# Side-chain swaps in a minibinder against a Rhizophagus ubiquitin-like protein

The target, a ubiquitin-like domain-containing protein from Rhizophagus: MTEITLNCLIVPIGKLMNIPCIKVMQSITFYKASTYRELETVIQSRLGVPFNKIPLKFCIIQAESGIEKEMDGYDTFDEIFTSTEEPKAEHFHITVYPQSE

The starting 71-residue minibinder: MTEKERAEKLIEKANTLIDQARKMKAEAGTPEELGLVKSVLRLAQSLANQLTEKYAGEKREIESKIKEVLN

The predicted pose of the binder on its target:
């Protein structure tokens, strides 16, 4: 069972516009077998009231280009992050948007 | 979504990210923290790159702001 630590950038637009600046960066350690719903639950919990029930959308950030890829079609992070490619601590790896965006 | 609405959302997202990067840089003291600033700015540049030629002026404004934060 493999753990991974990812830096998540919570993009303060739309329903997330007024989140406190301190909460915009979320470093989360979870199992690669974790699902999209599990990540959503963790982030919603960290955002707290009144943001904790906002449906979220996630994108993977390619480190060099900054290009985002939606996580549609993935149930787990295993297919995205292989054992041969470790995410770097000086990068954001995931962007988080309100689902309507 | 119209082309205009899409462009407006890209510009909004890019400017929001630049504002966030500016705040992060003001408090950054380690290479890792500076790396995170650059990561946010790369995302902002990627959004600007999605703007069509019709919005080249707005793209150049965003790129100028990115350079300002990096300096």
């Amino acid at each position: 069972m493999t753990e991974i630590t990812l830096n998540c950038l919570i993009v303060p637009i739309g329903k997330l516009m007024n989140i406190p600046c301190i909460k915009v960066m979320q470093s989360i350690t979870f199992y690669k077998a974790s699902t999209y719903r599990e990540l959503e639950t963790v982030i919603q919990s960290r955002l707290g009231v009144p943001f904790n029930k906002i449906p979220l959308k996630f994108c993977i950030i390619q480190a060099e280009s900054g290009i985002e890829k939606e996580m549609d079609g993935y149930d787990t992070f295993d297919e995205i992050f292989t054992s041969t490619e470790e995410p770097k601590a000086e990068h954001f790896h995931i962007t988080v948007y309100p689902q309507s965006e | 979504m119209t082309e205009k609405e899409r462009a407006e959302k890209l510009i909004e997202k890019a400017n929001t990210l630049i504002d966030q990067a500016r705040k992060m840089k003001a408090e950054a003291g380690t290479p890792e923290e500076l790396g995170l600033v650059k990561s946010v700015l790369r995302l902002a540049q990627s959004l600007a790159n999605q703007l069509t030629e019709k919005y080249a002026g707005e793209k150049r404004e965003i790129e100028s702001k990115i350079k300002e934060v990096l300096n």

Two binder helices meet the site. Helix 1 lies against target V11, P12, I13, V24 and Y97, while helix 2 runs past target E90–F92 toward A63–E68. Each candidate is compared with the reference, the best design so far. All structures, and the effect of every swap, are computed rather than measured.

## K13F/K23I

Binder K13 rests against target I13 and Y97, and binder K23 grazes target C21. Together the swaps reduce predicted binding sharply. The model cannot place the candidate reliably, so the cost of each lost lysine is unknown.

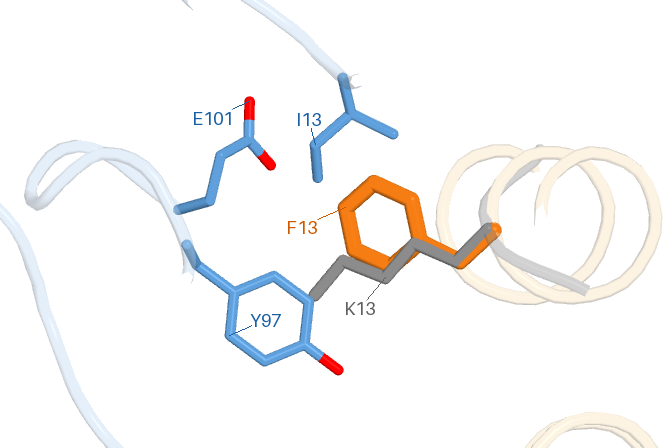
K13F overlaid on the reference pose near target I13, Y97 and E101, with the old side chain gray, the new one orange and target residues blue. The close-ups each come from a single predicted structure, whose polar contacts are dashed; a bond that most other predictions lack is treated as absent in the text.

## K13F/T16H/L36V

Besides K13, this candidate replaces T16, which contacts target P12 and I13, and L36, which lies against target M25 and E90–F92. The change seems to hurt badly in the prediction, and no dependable pose emerges. K13F is common to both candidates so far, making it a suspect, though it is never tested alone.

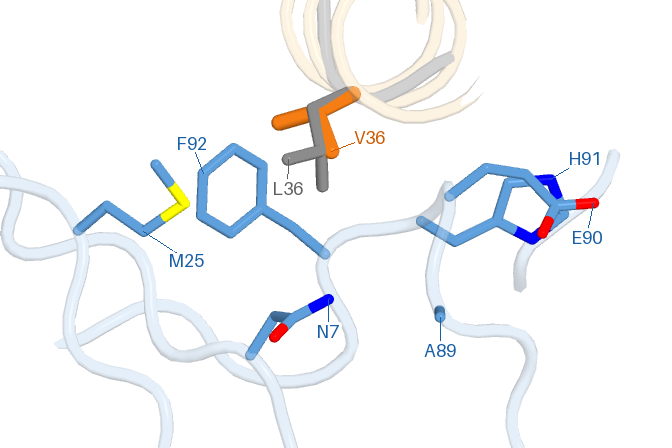
L36V overlaid on the reference pose near target M25 and E90–F92.

## K13R/V40T

K13 meets target I13 and Y97, and V40 meets target L9 and F92. According to the structural model, K13R/V40T increases binding, and it becomes the reference. R13 keeps the lysine's contacts and hydrogen-bonds to the backbone of target E101, despite nearing the positive target K57. T40 only brushes the valine's partners, while binder L17 reaches target L9. Arginine's longer reach may explain the gain, but the swaps are not separated.

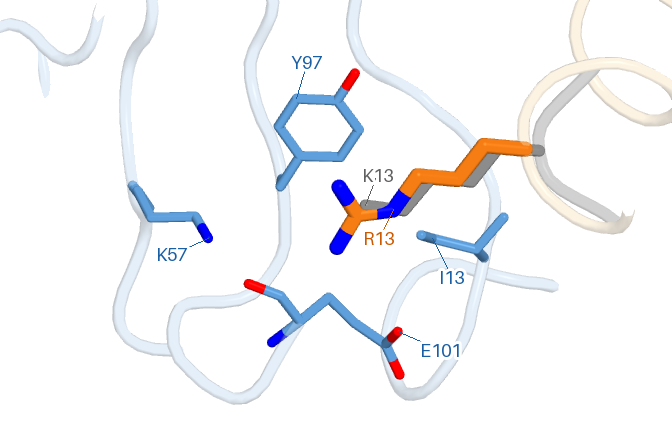
K13R with target I13, K57, Y97 and E101.

## K9R/R42F

K9 lightly touches target S100 and E101, and R42 hydrogen-bonds to the backbone of target A63. With K9R/R42F installed, the binder is predicted to be about equivalent, so the reference stands. R9 sits near the like charge of target K57, and F42 trades the hydrogen bond for contact with target S65 and G66. That bond appears dispensable, or is offset by the new packing.

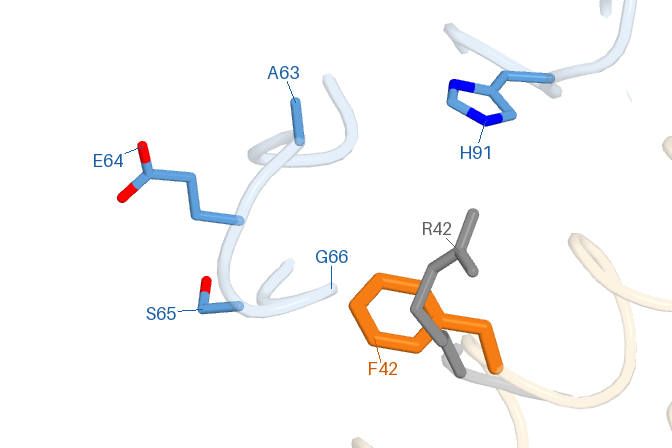
R42F with target A63–G66 and H91.

## R13L/L36Y

R13 contacts target I13, Y97 and E101. L36 lies against target E90–F92, with a backbone-to-backbone hydrogen bond to E90. The computed verdict is strongly detrimental, with no reliable placement. Leucine cannot form the arginine's side-chain hydrogen bond, and tyrosine may crowd a spot where the backbones meet; either could be responsible.

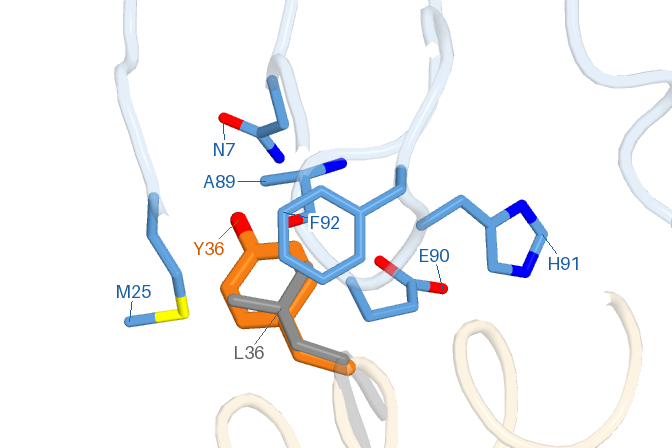
L36Y overlaid on the reference pose near target M25 and E90–F92.

## E12K/S39T

E12 lies near the like-charged target E101. S39 touches target H91 and hydrogen-bonds to the backbone of target F92. The pair greatly reduces predicted binding and leaves the pose uncertain. Removing a charge repulsion might be expected to help, so threonine's extra methyl in a close fit is a plausible, unproven cause.

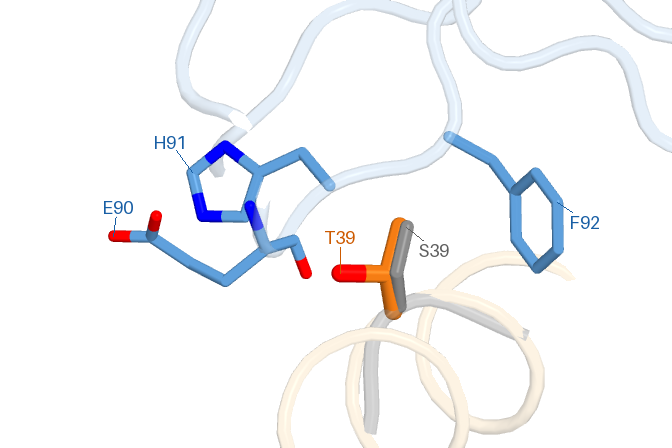
S39T overlaid on the reference pose near target E90, H91 and F92.

## K9Y

K9 makes only glancing contact with target S100 and E101. In the model, this single swap seems to hurt severely. Y9 finds no lasting partner, and binder T16 loses target I13. The contacts do not explain so large a drop, although a positive charge near the target's acidic C-terminus may matter, which would fit the tolerance of arginine here.

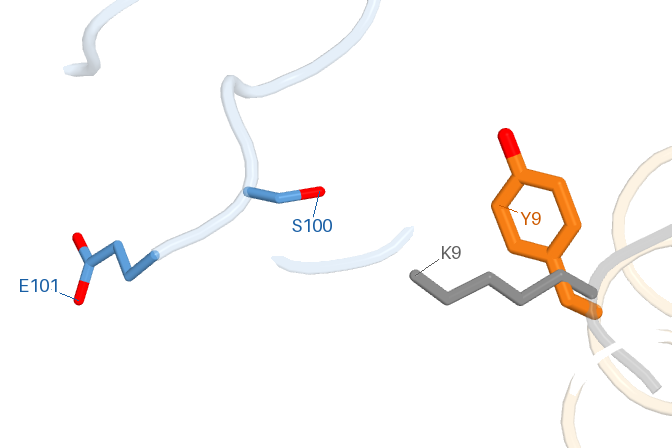
K9Y with target S100 and E101.

## R13K/Q20F/S46D

R13 bonds to the backbone of target E101, Q20 touches target V24, and S46 bonds to the backbone of target G66. According to the structural model, the swaps decrease binding heavily. F20 spreads across target L9, C21, V24 and F92, but K13 and D46 lose their predecessors' hydrogen bonds. Binder M24 also leaves target F92, and R42 leaves target A63. The added hydrophobic contact apparently fails to repay these losses.

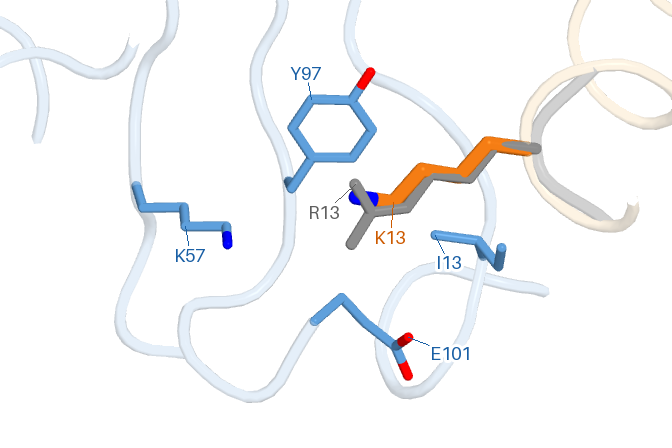
R13K with target I13, K57, Y97 and E101.

## Q20N/R42D/S46Y

Q20 contacts target V24, while R42 and S46 bond to the target backbone at A63 and G66. With these swaps installed, the binder is expected to be far inferior, and the model settles on no pose. Aspartate near target E64 could be repelled, and tyrosine may be too large beside target G66.

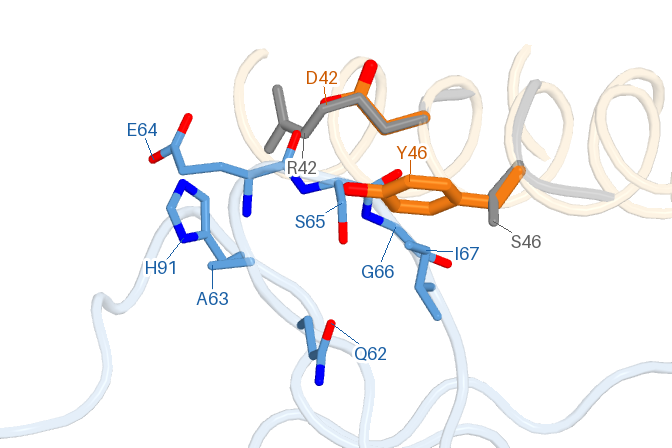
S46Y and R42D overlaid on the reference pose near target Q62–I67 and H91.

## L43I

L43 rests against target E68 and T95. The computed verdict is beneficial, and the candidate becomes the reference. I43 keeps target E68 and reaches target I61. Binder T16 gains target V11, and S46 gains target I67 while losing its bond to G66. Leucine and isoleucine are isomers, so the gain probably comes from shape: branching nearer the backbone seems to suit this strand surface.

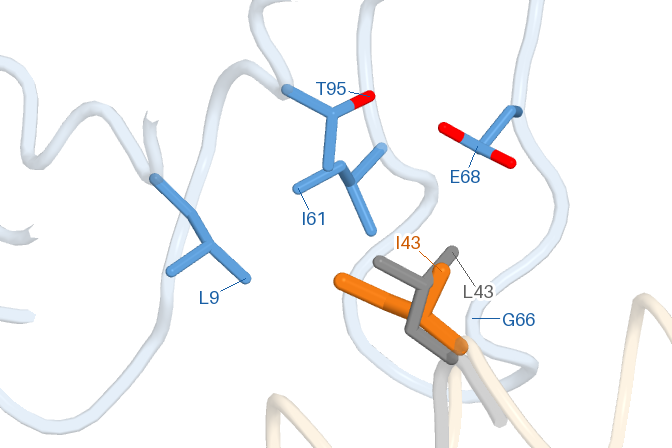
L43I with target L9, I61, G66, E68 and T95.

## K9Y/E32K/G35Y

All the replaced residues touch the target only lightly: K9 at target S100, E32 at target A89 and E90, and G35 at target E90. The swaps cut predicted binding steeply, leaving no trustworthy pose. K9Y alone was already very costly in the model, so little can be concluded about the others.

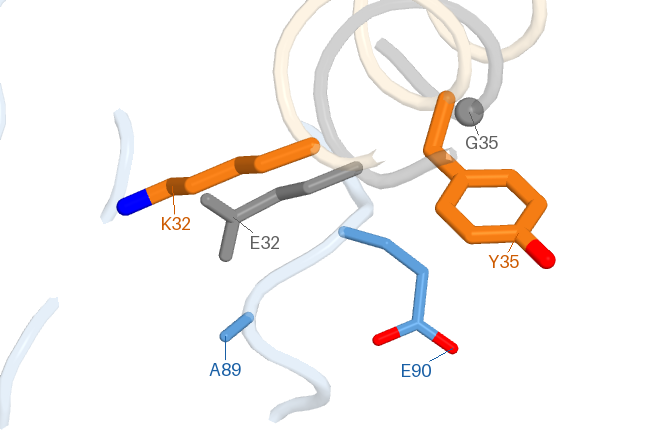
E32K and G35Y with target A89 and E90.

## R13A

In the current reference, R13 lies against target Y97 and near target K57. The change seems to hurt predicted binding greatly, and the complex is no longer placed reliably. Alanine removes the repulsion from K57, but also the reach to Y97 and all side-chain hydrogen bonding. This single swap suggests that arginine gives much more than its repulsion costs.

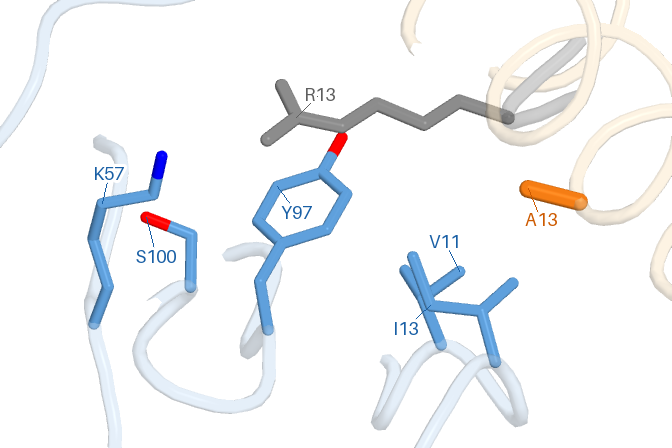
R13A with target V11, I13, K57, Y97 and S100.

## G35N/L36I/S46V

G35 skims target E90, L36 lies along target E90–F92, and S46 touches target G66 and I67. According to the structural model, binding decreases drastically, with no settled pose. Isoleucine, favored at binder position 43, may not fit the close backbone approach at 36, but the other swaps could equally be at fault.

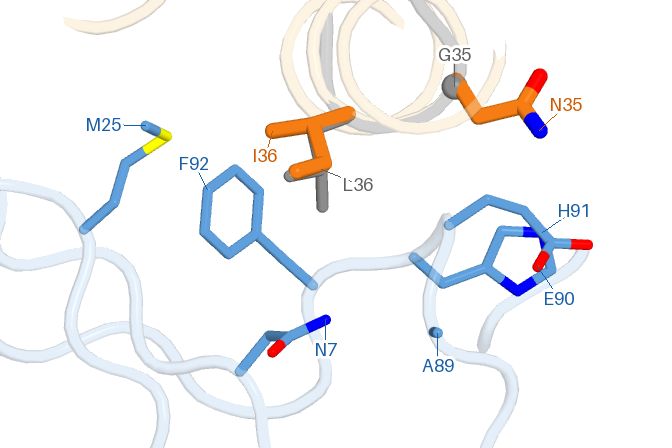
L36I and G35N overlaid on the reference pose near target M25 and A89–F92.

## E12L/T30S

E12 touches target I13, and the loop residue T30 has no persistent target contact. With E12L/T30S installed, the binder is predicted to be roughly equivalent, and neither swap is kept. L12 still touches target I13, S30 remains unengaged, and binder T16 loses target V11. The acid at position 12 appears unnecessary.

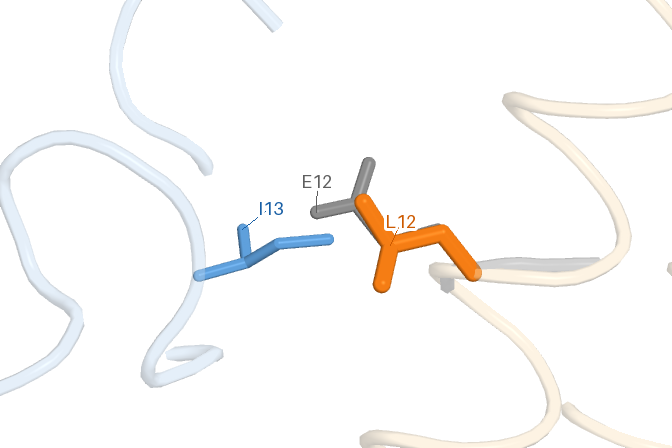
E12L with target I13.

## E12L/Q20V/L47H

E12 touches target I13, Q20 touches target V24, and L47 just reaches target E68 and Y97. The computed verdict is beneficial, and all three swaps enter the reference. L12 keeps target I13, V20 adds target P12, and H47 hydrogen-bonds to target E68 and Y97. Binder R13 now forms a salt bridge with target E68, and K23 settles against target C21, though K9 nears target K57.

Valine suits the nonpolar patch, and histidine offers polar partners what leucine cannot. Since E12L with T30S changed little, Q20V and L47H are the likelier contributors, though neither is isolated.

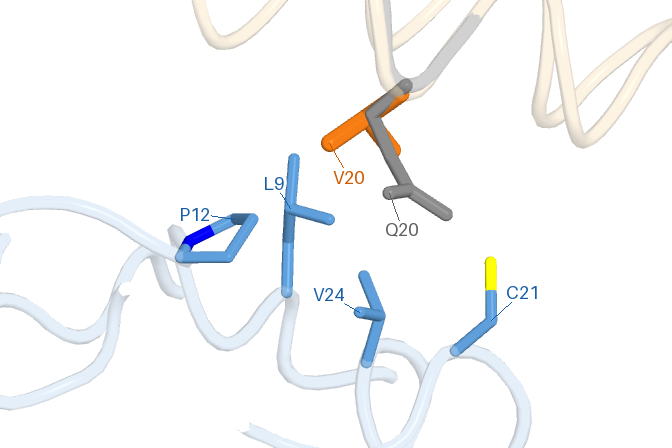
Q20V with target L9, P12, C21 and V24.

## K9R/T16F/R42E

K9 sits near target K57, T16 contacts target V11 and P12, and R42 bonds to target A63. The combination reduces predicted binding by a wide margin. R9 touches target E101, F16 turns to target I13 and M17, and E42 only grazes target S65 and G66. The R13 salt bridge disappears. K9R was tolerated earlier, so bulk at 16 or an acid near target E64 is the more probable cause.

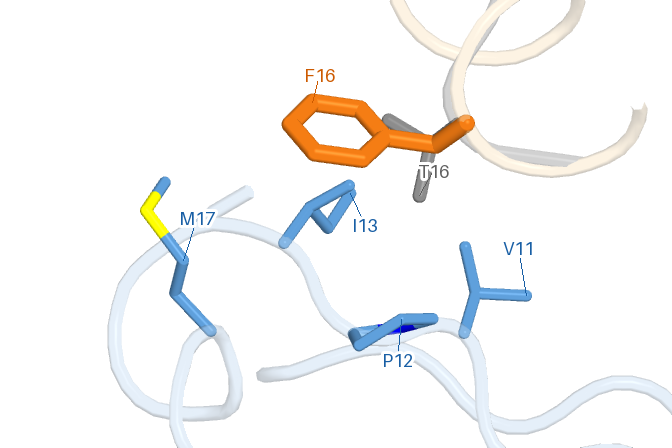
T16F with target V11, P12, I13 and M17.

## R42Q

R42 hydrogen-bonds to the backbone of target A63. In the prediction this change seems to do almost nothing, and the reference stays. Q42 drops the bond and only skims target A63–G66. As with phenylalanine, a neutral residue appears acceptable here, whereas both candidates carrying an acid fared poorly, albeit alongside other swaps.

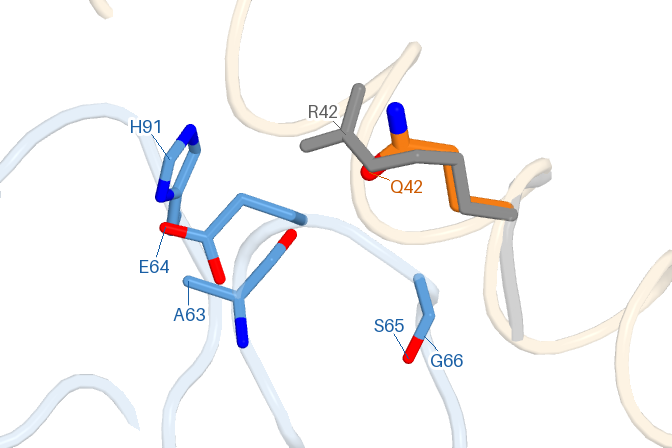
R42Q with target A63–G66 and H91.

## T16D/S39N

T16 contacts target V11 and P12, while S39 touches target H91 and bonds to the backbone of target F92. According to the structural model, T16D/S39N decreases binding greatly. N39 preserves the serine's contacts, but D16 shifts to target I13. Binder R13 loses its bonds to target E68 and E101, and L17 loses target L9. These helix 1 losses suggest that a charge suits the nonpolar patch poorly, though S39N may contribute.

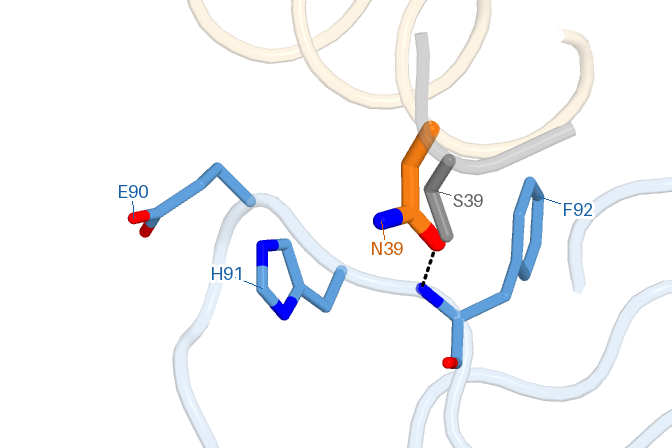
S39N with target E90, H91 and F92.

## The final design

The best design carries E12L/K13R/Q20V/V40T/L43I/L47H. It has a confidently modelled interface and is predicted to bind far better than the start.

Its sequence: MTEKERAEKLILRANTLIDVARKMKAEAGTPEELGLVKSTLRIAQSHANQLTEKYAGEKREIESKIKEVLN

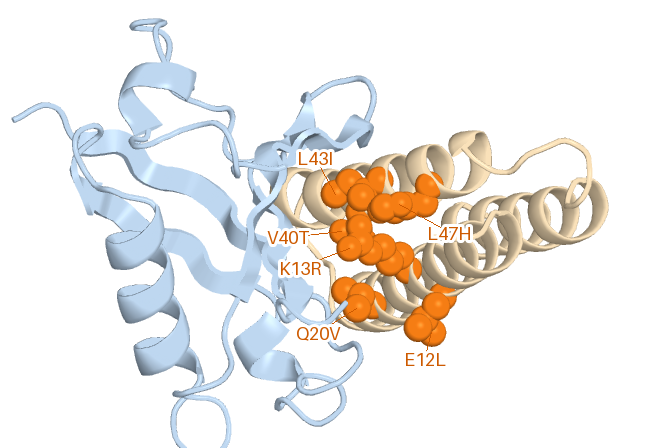
The final complex, with the target pale blue, the binder pale orange and side chains that differ from the start as orange spheres.

## What the target wants from a binder

The predictions favor a polar cluster around target E68 and Y97, served by binder R13 and H47. Arginine at 13 is well supported, since alanine alone causes a large predicted loss and no other replacement holds up. Nearby, they favor lysine or arginine over tyrosine at binder position 9.

Against the nonpolar patch of target L9, V11, P12 and V24, the predictions favor modest, uncharged side chains: binder T16, L17, V20 and T40. Binder position 43 prefers isoleucine to leucine against target I61 and E68. Along target E90–F92, they favor keeping binder L36 and S39, and beside target G66, the small S46. Binder positions 12 and 42 are more permissive, accepting leucine and glutamine respectively.

Predicted binding falls in candidates with aromatic residues at binder positions 13, 16, 20, 35, 36 or 46, or acids at 16, 42 or 46. These are best avoided, though each was tested only in combination with other swaps.